# Side-chain replacements in a nanobody designed against a MurE ligase

Target sequence: MIKIVIVNNFQENRINQLIQRVFSKNFPTEILVTHINNLKNVILGNNNLYVIYNSDDDSINKIIKEIDCQKIDFGFNDEADFKVSDANITNDAINFKLNFKGNSVPIWLKNDSHTNNADEIYNFLSIICAGNLLGLNIIEISESLNG

Starting nanobody sequence: QVQLVESGGGLVQAGGSLRLSCAVSGRTVSSRSMGWFRQAPGKEREFVATIAASGRATLYADSVKGRFTISRDTAKNMVFLQMNSLKIEDTALYYCAVDSRTGDYLSTSVDGYEYWGQGTQVTVSS

Folding the sequences together gives this model.
Amino acid sequence: MIKIVIVNNFQENRINQLIQRVFSKNFPTEILVTHINNLKNVILGNNNLYVIYNSDDDSINKIIKEIDCQKIDFGFNDEADFKVSDANITNDAINFKLNFKGNSVPIWLKNDSHTNNADEIYNFLSIICAGNLLGLNIIEISESLNG
Amino acid sequence: QVQLVESGGGLVQAGGSLRLSCAVSGRTVSSRSMGWFRQAPGKEREFVATIAASGRATLYADSVKGRFTISRDTAKNMVFLQMNSLKIEDTALYYCAVDSRTGDYLSTSVDGYEYWGQGTQVTVSS
């Protein structure tokens, strides 16, 4: 049964790979990734679903506020529920501070993409947010993301 | 139509400083993040720094963090790169660019940027 919907317009395939890596054993059917344009069809009036989205994306921000659902956002912006700061990206590693619920947690993750692409930070945040909602702590999620 | 013009490049001794400017003309892109990239001869264009549309978030390449500062003046449609403690390996043609997406996205790849300037040369000598 779907409990969490991740909205992503650009990196759906990569996010699906990460969902499988982290959640396939213990949460095989709880998480779905979808494009913002399909979100209404996925929810179908079920306002108990959690929707995770990138609030640095104005195109998502404009649509998401019109949808009746439980909302959790991430980004570099000051209003994000899961806020990133002090980020560094190399070919081999991604590290940053994650700020949520008054805590600041350093995160270090392998960079599988071989590019200096900030989209991978957003991809990891989608997974971290989802895992936290499912009761996993940040260390458990980070270890599963690494491998 | 959007045009970007970089300025402020030149010859500087190692350890010195330069400030690059990028003037954006045409339809406003104030709702988009902006970035600086550089390209040394015979190398790929590489990410240097990016700043969110709001100006509240930044991201730097590891090689320049602590030495370079990106900033923007939205009222003047300008983006700046303050470069301190310059090294010979900072020698490159520096480009400013506008993110292809609206909002506070921070992108580090060339593919994330839609509009580009023609570049300004920075040469660091010993």

The target was UDP-N-acetylmuramoyl-L-alanyl-D-glutamate-2,6-diaminopimelate ligase (MurE) from the Parcubacteria group, possibly a single domain of it. Its site combined acidic residues (Asp56, Asp57, Asp58, Asp78, Asp119) with aromatic ones (Phe10, Phe76, Tyr122). The nanobody's CDR3 loop made most of the contacts, while CDR2 and the framework reached target Phe76, Asp78 and the stretch from Ala87 to Thr90.

Residues are numbered sequentially along each chain, without an antibody scheme. All structures and outcomes were computed, and none was checked by experiment. Each candidate was made from the best design so far and compared with it.

## 1. Leu106Ile

Binder Leu106, in CDR3, lay against target Phe76, its backbone hydrogen-bonded to target Tyr122. Replacing it with isoleucine was predicted to improve binding greatly, and the change was carried forward.

Ile106 kept both contacts. Binder Thr102 gained a backbone hydrogen bond with target Asp58, while binder Arg101 and Thr108 lost bonds to target Asp119 and Asn117, respectively. Isoleucine branches close to the backbone and may have steadied the loop.

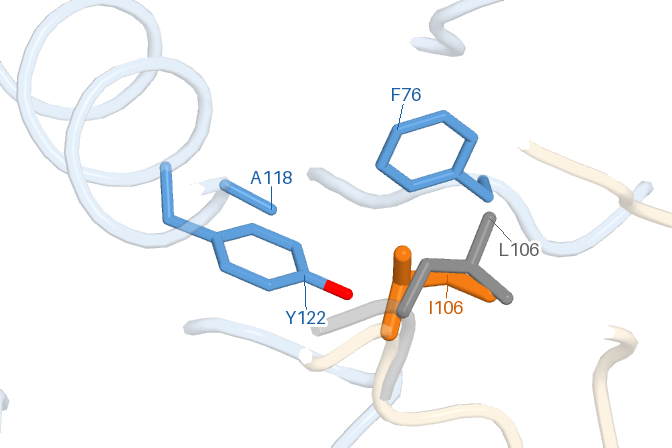
Leu106Ile beside target Phe76, Ala118 and Tyr122, with the old side chain gray, the new one orange and target residues blue. The close-ups each come from a single predicted structure, whose polar contacts are dashed; the text goes by what most predictions agree on, which may be fewer bonds.

## 2. Gly103Asn

This candidate placed asparagine at binder Gly103, whose backbone bonded to target Asp58. The result was a large predicted loss, and glycine was retained.

No reliable binding pose emerged. The loop may have needed glycine's small size or unusual backbone freedom here.

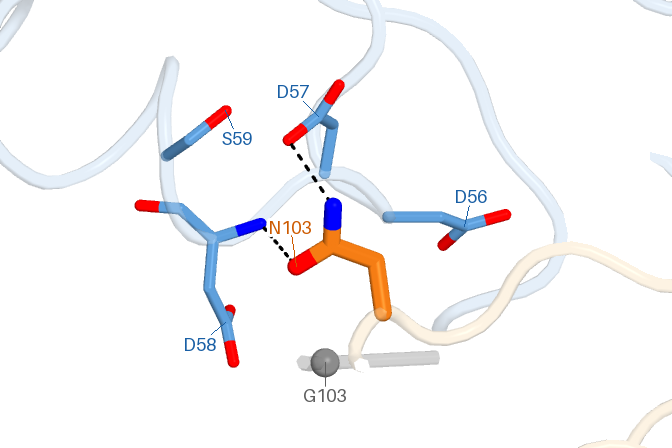
Gly103Asn with target Asp56, Asp57, Asp58 and Ser59.

## 3. Thr102Tyr and Thr108Asn

Binder Thr102 paired backbone to backbone with target Asp58, and Thr108 bonded to the backbone of target Asn116 and Ala118, also touching the latter. Tyrosine and asparagine in their places were predicted to be harmless but no better, and neither was kept.

The bonds at both positions survived and Asn108 additionally touched target Asn117, although binder Gly103 lost its bond to Asp58. Backbone pairing and a similarly polar residue at 108 probably accommodated the changes.

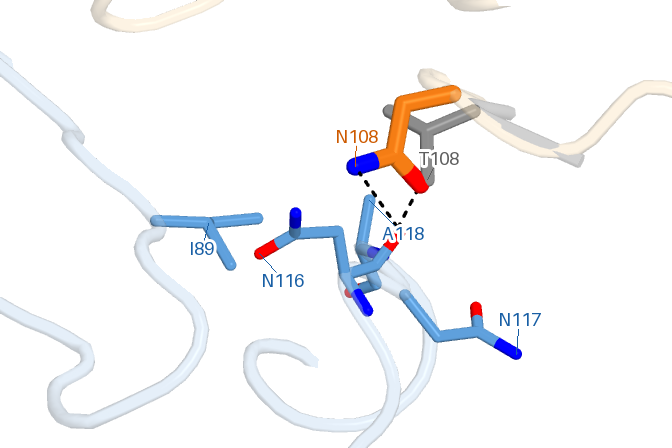
Thr108Asn with target Ile89, Asn116, Asn117 and Ala118.

## 4. Ile106Phe

Phenylalanine replaced binder Ile106, which contacted target Phe76 and Tyr122. This was expected to reduce affinity sharply, so isoleucine stayed.

The candidate could not be placed on the target with confidence. Aromatic neighbours evidently did not ensure a fit for another ring.

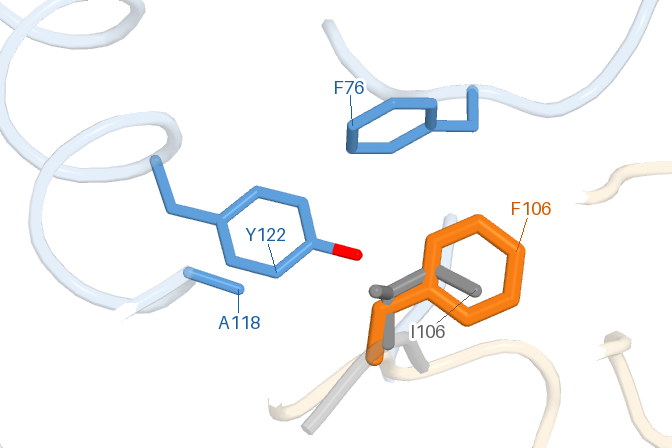
Ile106Phe with target Phe76, Ala118 and Tyr122.

## 5. Asp104His and Ile106Trp

Binder Asp104, which touched target Asp56 and paired with its backbone, became histidine, while Ile106, against target Phe76, became tryptophan. Together they were predicted to impair binding severely and were discarded.

The pose was again uncertain. The phenylalanine result cast suspicion on the bulky tryptophan, but histidine's share could not be separated.

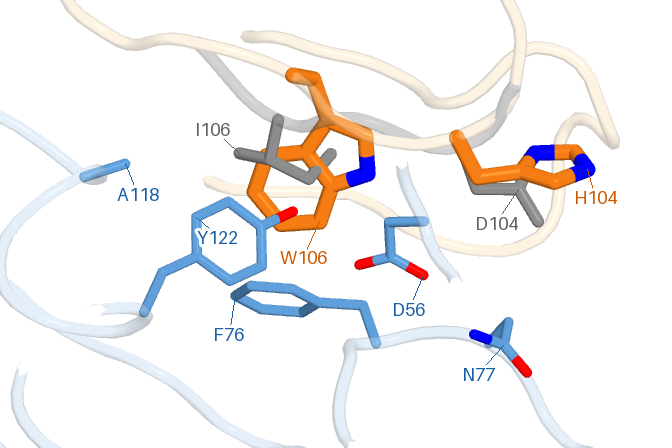
Asp104His and Ile106Trp, laid onto the earlier pose, with target Asp56, Phe76, Asn77, Ala118 and Tyr122.

## 6. Asp104Asn

The backbone pairing of binder Asp104 held its negative charge close to that of target Asp56. Asparagine here was expected to enhance affinity, and this candidate became the best design so far.

Asn104 preserved both the hydrogen bond and the packing. Exchanging a carboxylate for a neutral amide of nearly identical shape most likely relieved repulsion.

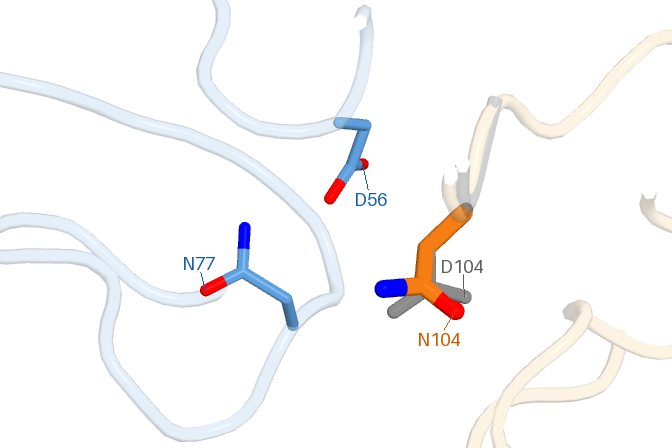
Asp104Asn with target Asp56 and Asn77.

## 7. Ser54Asn and Tyr105Phe

Binder Ser54, in CDR2, had no lasting target contact. Binder Tyr105 rested on target Asp57 and Tyr122 and hydrogen-bonded to Asp119 and the Asp56 backbone. Changing them to asparagine and phenylalanine gave a predicted gain, and both were carried forward.

Asn54 remained out of contact. Phe105 gave up the hydrogen bonds but lay against target Asp56, Asp57 and Tyr122. Binder Arg101 regained its salt bridge to target Asp119, Thr102 settled against target Asp58 and Thr108 added a bond to target Asn116, while Gly103 lost its bond. Removing the hydroxyl may have freed Asp119 for the arginine, although neither replacement was tested alone.

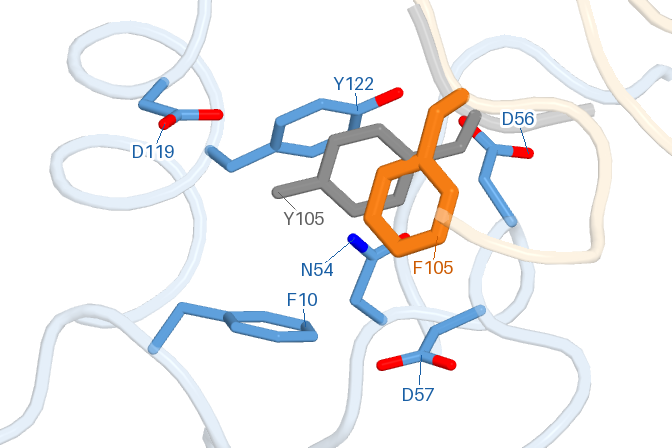
Tyr105Phe with target Phe10, Asn54, Asp56, Asp57, Asp119 and Tyr122.

## 8. Phe105Leu and Ile106Phe

Leucine replaced binder Phe105, on target Asp56, Asp57 and Tyr122, and phenylalanine replaced Ile106, on target Phe76. The pair was predicted to diminish binding strongly and was dropped.

Both new residues kept the old contacts, but binder Thr102 came away from target Asp58. Phe106 had already fared badly alone, so this candidate said little about leucine.

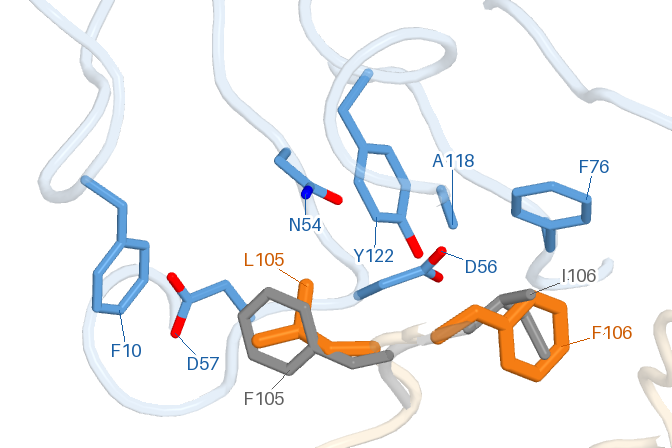
Phe105Leu and Ile106Phe with target Phe10, Asp56, Asp57, Phe76 and Tyr122.

## 9. Ser109Lys

Binder Ser109 only grazed target Asn116. Lysine in its place left predicted affinity essentially unchanged and was not adopted.

Lys109 reached target Asn117, but the bridge from binder Arg101 to target Asp119 and a bond from binder Thr108 to Asn116 disappeared. Gains and losses may have cancelled.

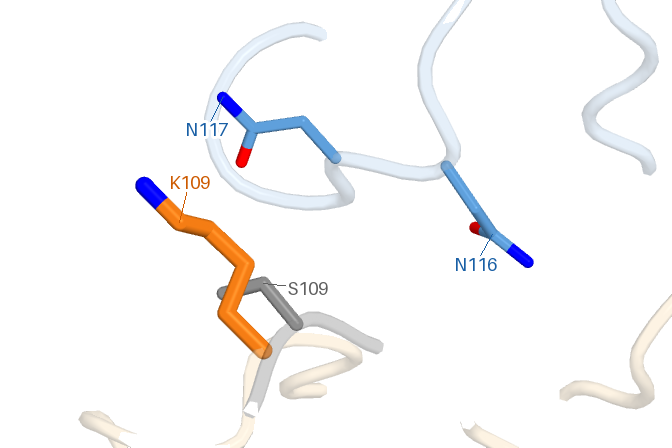
Ser109Lys with target Asn116 and Asn117.

## 10. Thr102His

Histidine was introduced at binder Thr102, which both touched target Asp58 and paired with its backbone. The replacement was predicted to be neutral, and threonine remained.

His102 kept only the backbone bond. As with tyrosine earlier, this suggested that the side chain mattered little here.

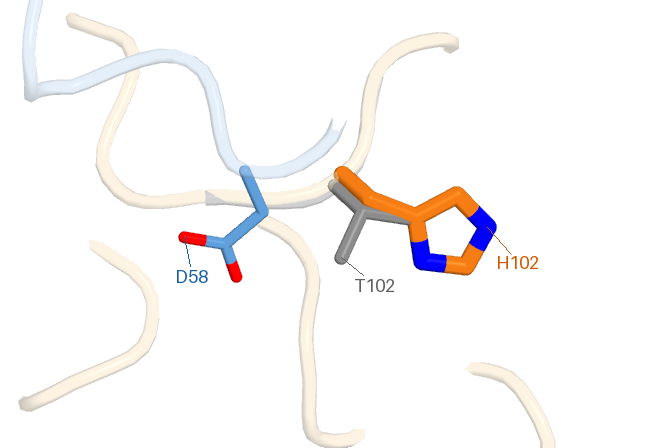
Thr102His with target Asp58.

## 11. Arg101Glu

Binder Arg101 lay against target Phe10 and formed a salt bridge with target Asp119. Reversing its charge with glutamate was predicted to be very harmful, and arginine was kept.

No dependable pose was found. Glutamate could not form the bridge and was probably repelled by the nearby aspartates.

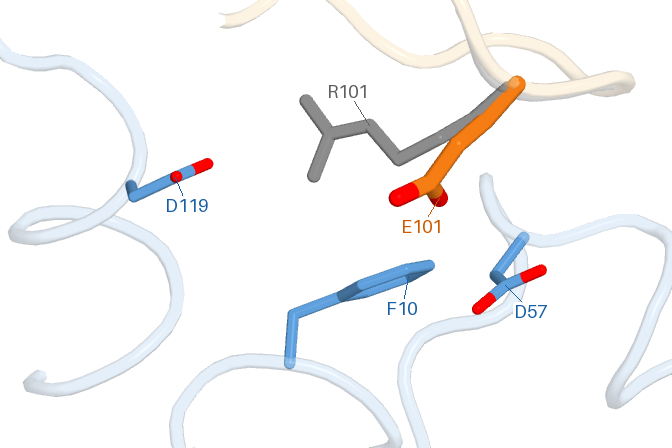
Arg101Glu, laid onto the earlier pose, with target Phe10, Asp57 and Asp119.

## 12. Ser100Thr and Phe105Arg

Binder Ser100, which had no stable target contact, became threonine, and Phe105, on target Asp56, Asp57 and Tyr122, became arginine. Affinity was expected to fall, and the pair was set aside.

Thr100 stayed clear of the target. Arg105 made only a backbone bond with target Asp56, and binder Arg101 switched from target Asp119 to Asp57. Lost ring packing was the likelier cause, though it was not isolated.

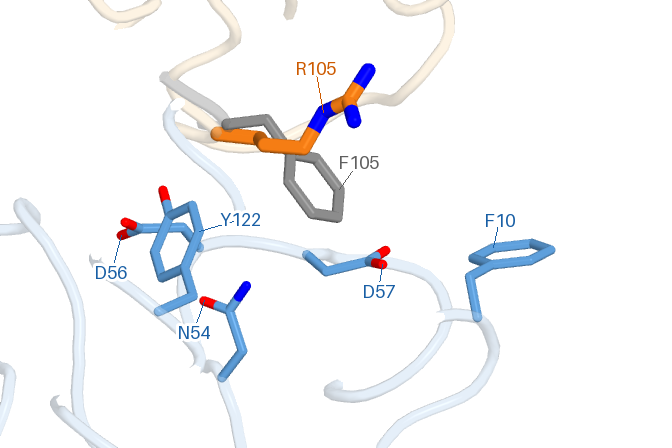
Phe105Arg with target Phe10, Asn54, Asp56, Asp57 and Tyr122.

## 13. Ser109Thr

Threonine replaced binder Ser109, at the fringe of target Asn116. Predicted binding was about the same, so serine stayed.

Thr109 touched target Asn117, while binder Lys65 lost its hydrogen bond to target Asn88. Like the lysine result, this pointed to a permissive edge position.

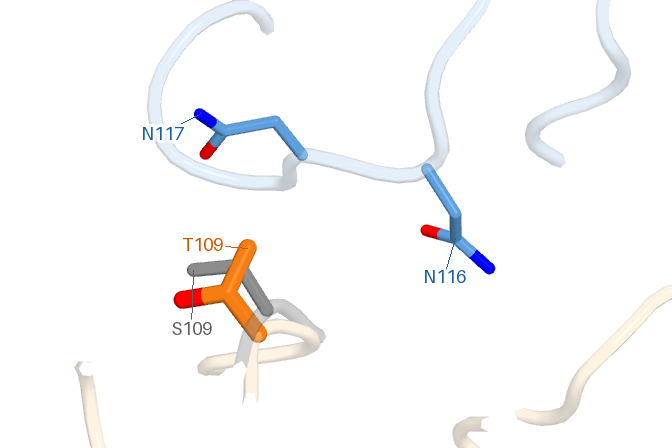
Ser109Thr with target Asn116 and Asn117.

## 14. Ile106Leu

Binder Ile106, contacting target Phe76 and Tyr122, was returned to leucine. A large predicted loss followed, and the reversion was not kept.

Leu106 made the same contacts, but binder Thr108 loosened its hold on target Asn116 and Thr102 no longer packed against target Asp58. The position of the branch seemed to influence how the rest of the loop sat.

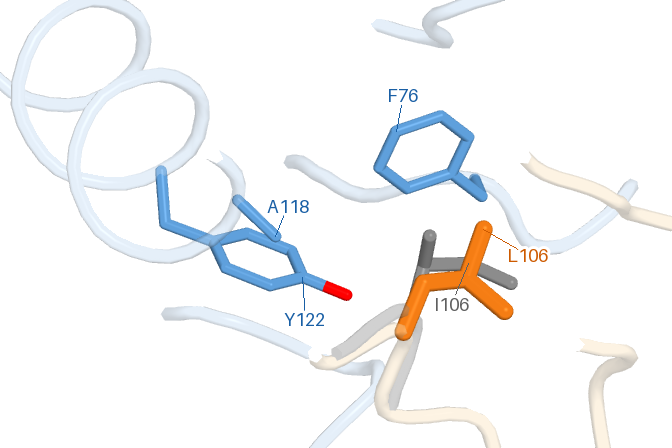
Ile106Leu with target Phe76, Ala118 and Tyr122.

## 15. Ile106Phe

Phenylalanine again replaced binder Ile106 beside target Phe76, now alongside binder Asn54, Asn104 and Phe105. It was predicted to impair binding greatly and was discarded.

The pose was unresolved, suggesting that the intervening replacements had not made this position more accepting of a ring.

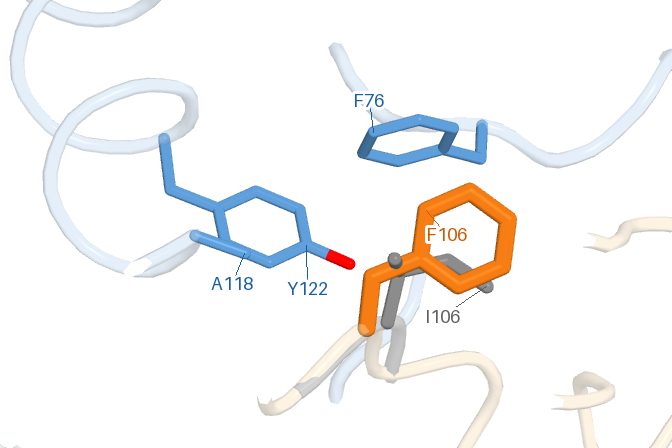
Ile106Phe, laid onto the earlier pose, with target Phe76, Ala118 and Tyr122.

## 16. Arg101Asn

Asparagine took the place of binder Arg101, the partner of target Phe10 and Asp119. This was expected to reduce affinity steeply, and arginine remained.

No convincing pose resulted. Since a neutral residue fared badly too, repulsion alone could not explain this position; arginine's reach, positive charge or both were probably needed.

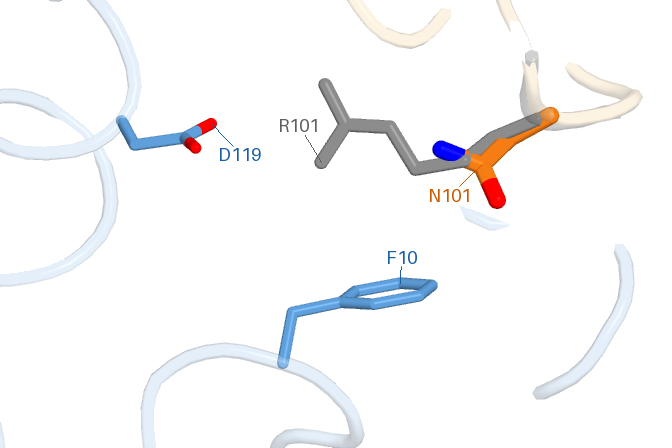
Arg101Asn, laid onto the earlier pose, with target Phe10 and Asp119.

## 17. Ile106Met

This candidate put flexible methionine at binder Ile106, next to target Phe76 and Tyr122. It was predicted to diminish binding substantially and was not retained.

Met106 kept both contacts, but binder Thr108 lost its packing and one hydrogen bond with target Asn116. The local contacts did not explain the loss, which again suggested a role for isoleucine's shape.

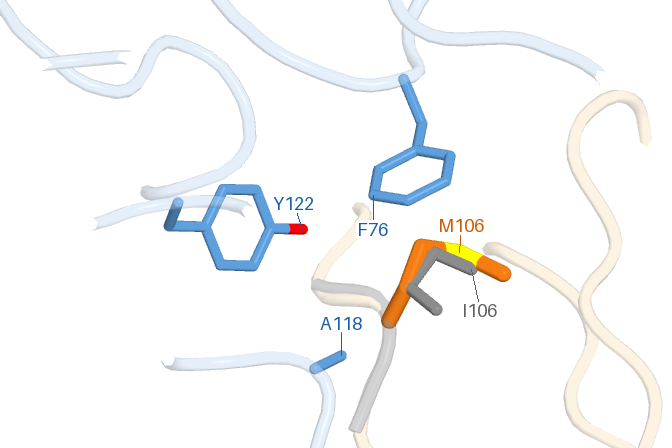
Ile106Met with target Phe76, Ala118 and Tyr122.

## The resulting design

The best design overall was candidate 7, carrying Ser54Asn, Asp104Asn, Tyr105Phe and Leu106Ile. Its interface was modelled with confidence, and it was predicted to bind far better than the starting nanobody.

Final sequence: QVQLVESGGGLVQAGGSLRLSCAVSGRTVSSRSMGWFRQAPGKEREFVATIAANGRATLYADSVKGRFTISRDTAKNMVFLQMNSLKIEDTALYYCAVDSRTGNFISTSVDGYEYWGQGTQVTVSS

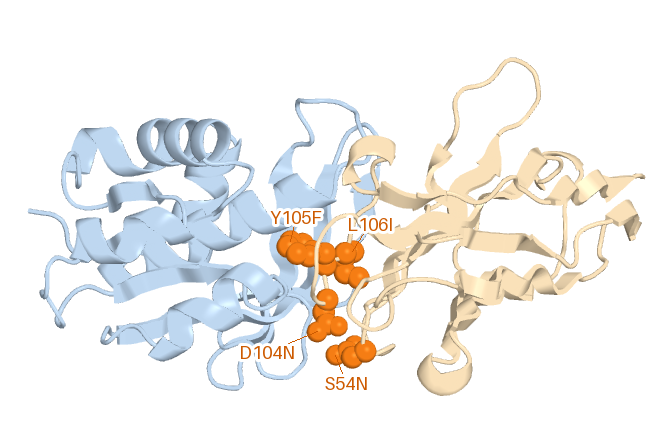
The final complex, with the target pale blue, the binder pale orange and side chains that differ from the start as orange spheres.

## What the target wanted from a binder

The predictions favored a closely fitted CDR3. This meant arginine at binder position 101 for target Phe10 and Asp119, glycine at 103, neutral asparagine at 104 beside target Asp56, and isoleucine at 106 against target Phe76. Phenylalanine at 105, on target Asp56, Asp57 and Tyr122, was also favored, though it arrived with another replacement. A small polar residue at 108 bonded to target Asn116 and Ala118, while positions 102 and 109 tolerated variety. Binder Arg56, Leu59, Asp62 and Lys65 supplied contacts with target Asp78, Ala87, Thr90 and Asn88, respectively, but were never varied.

The predictions disfavored negative charge at binder positions 101 and 104, asparagine at 101 or 103, probably arginine at 105, and every alternative tried to isoleucine at 106, even those that preserved its contacts.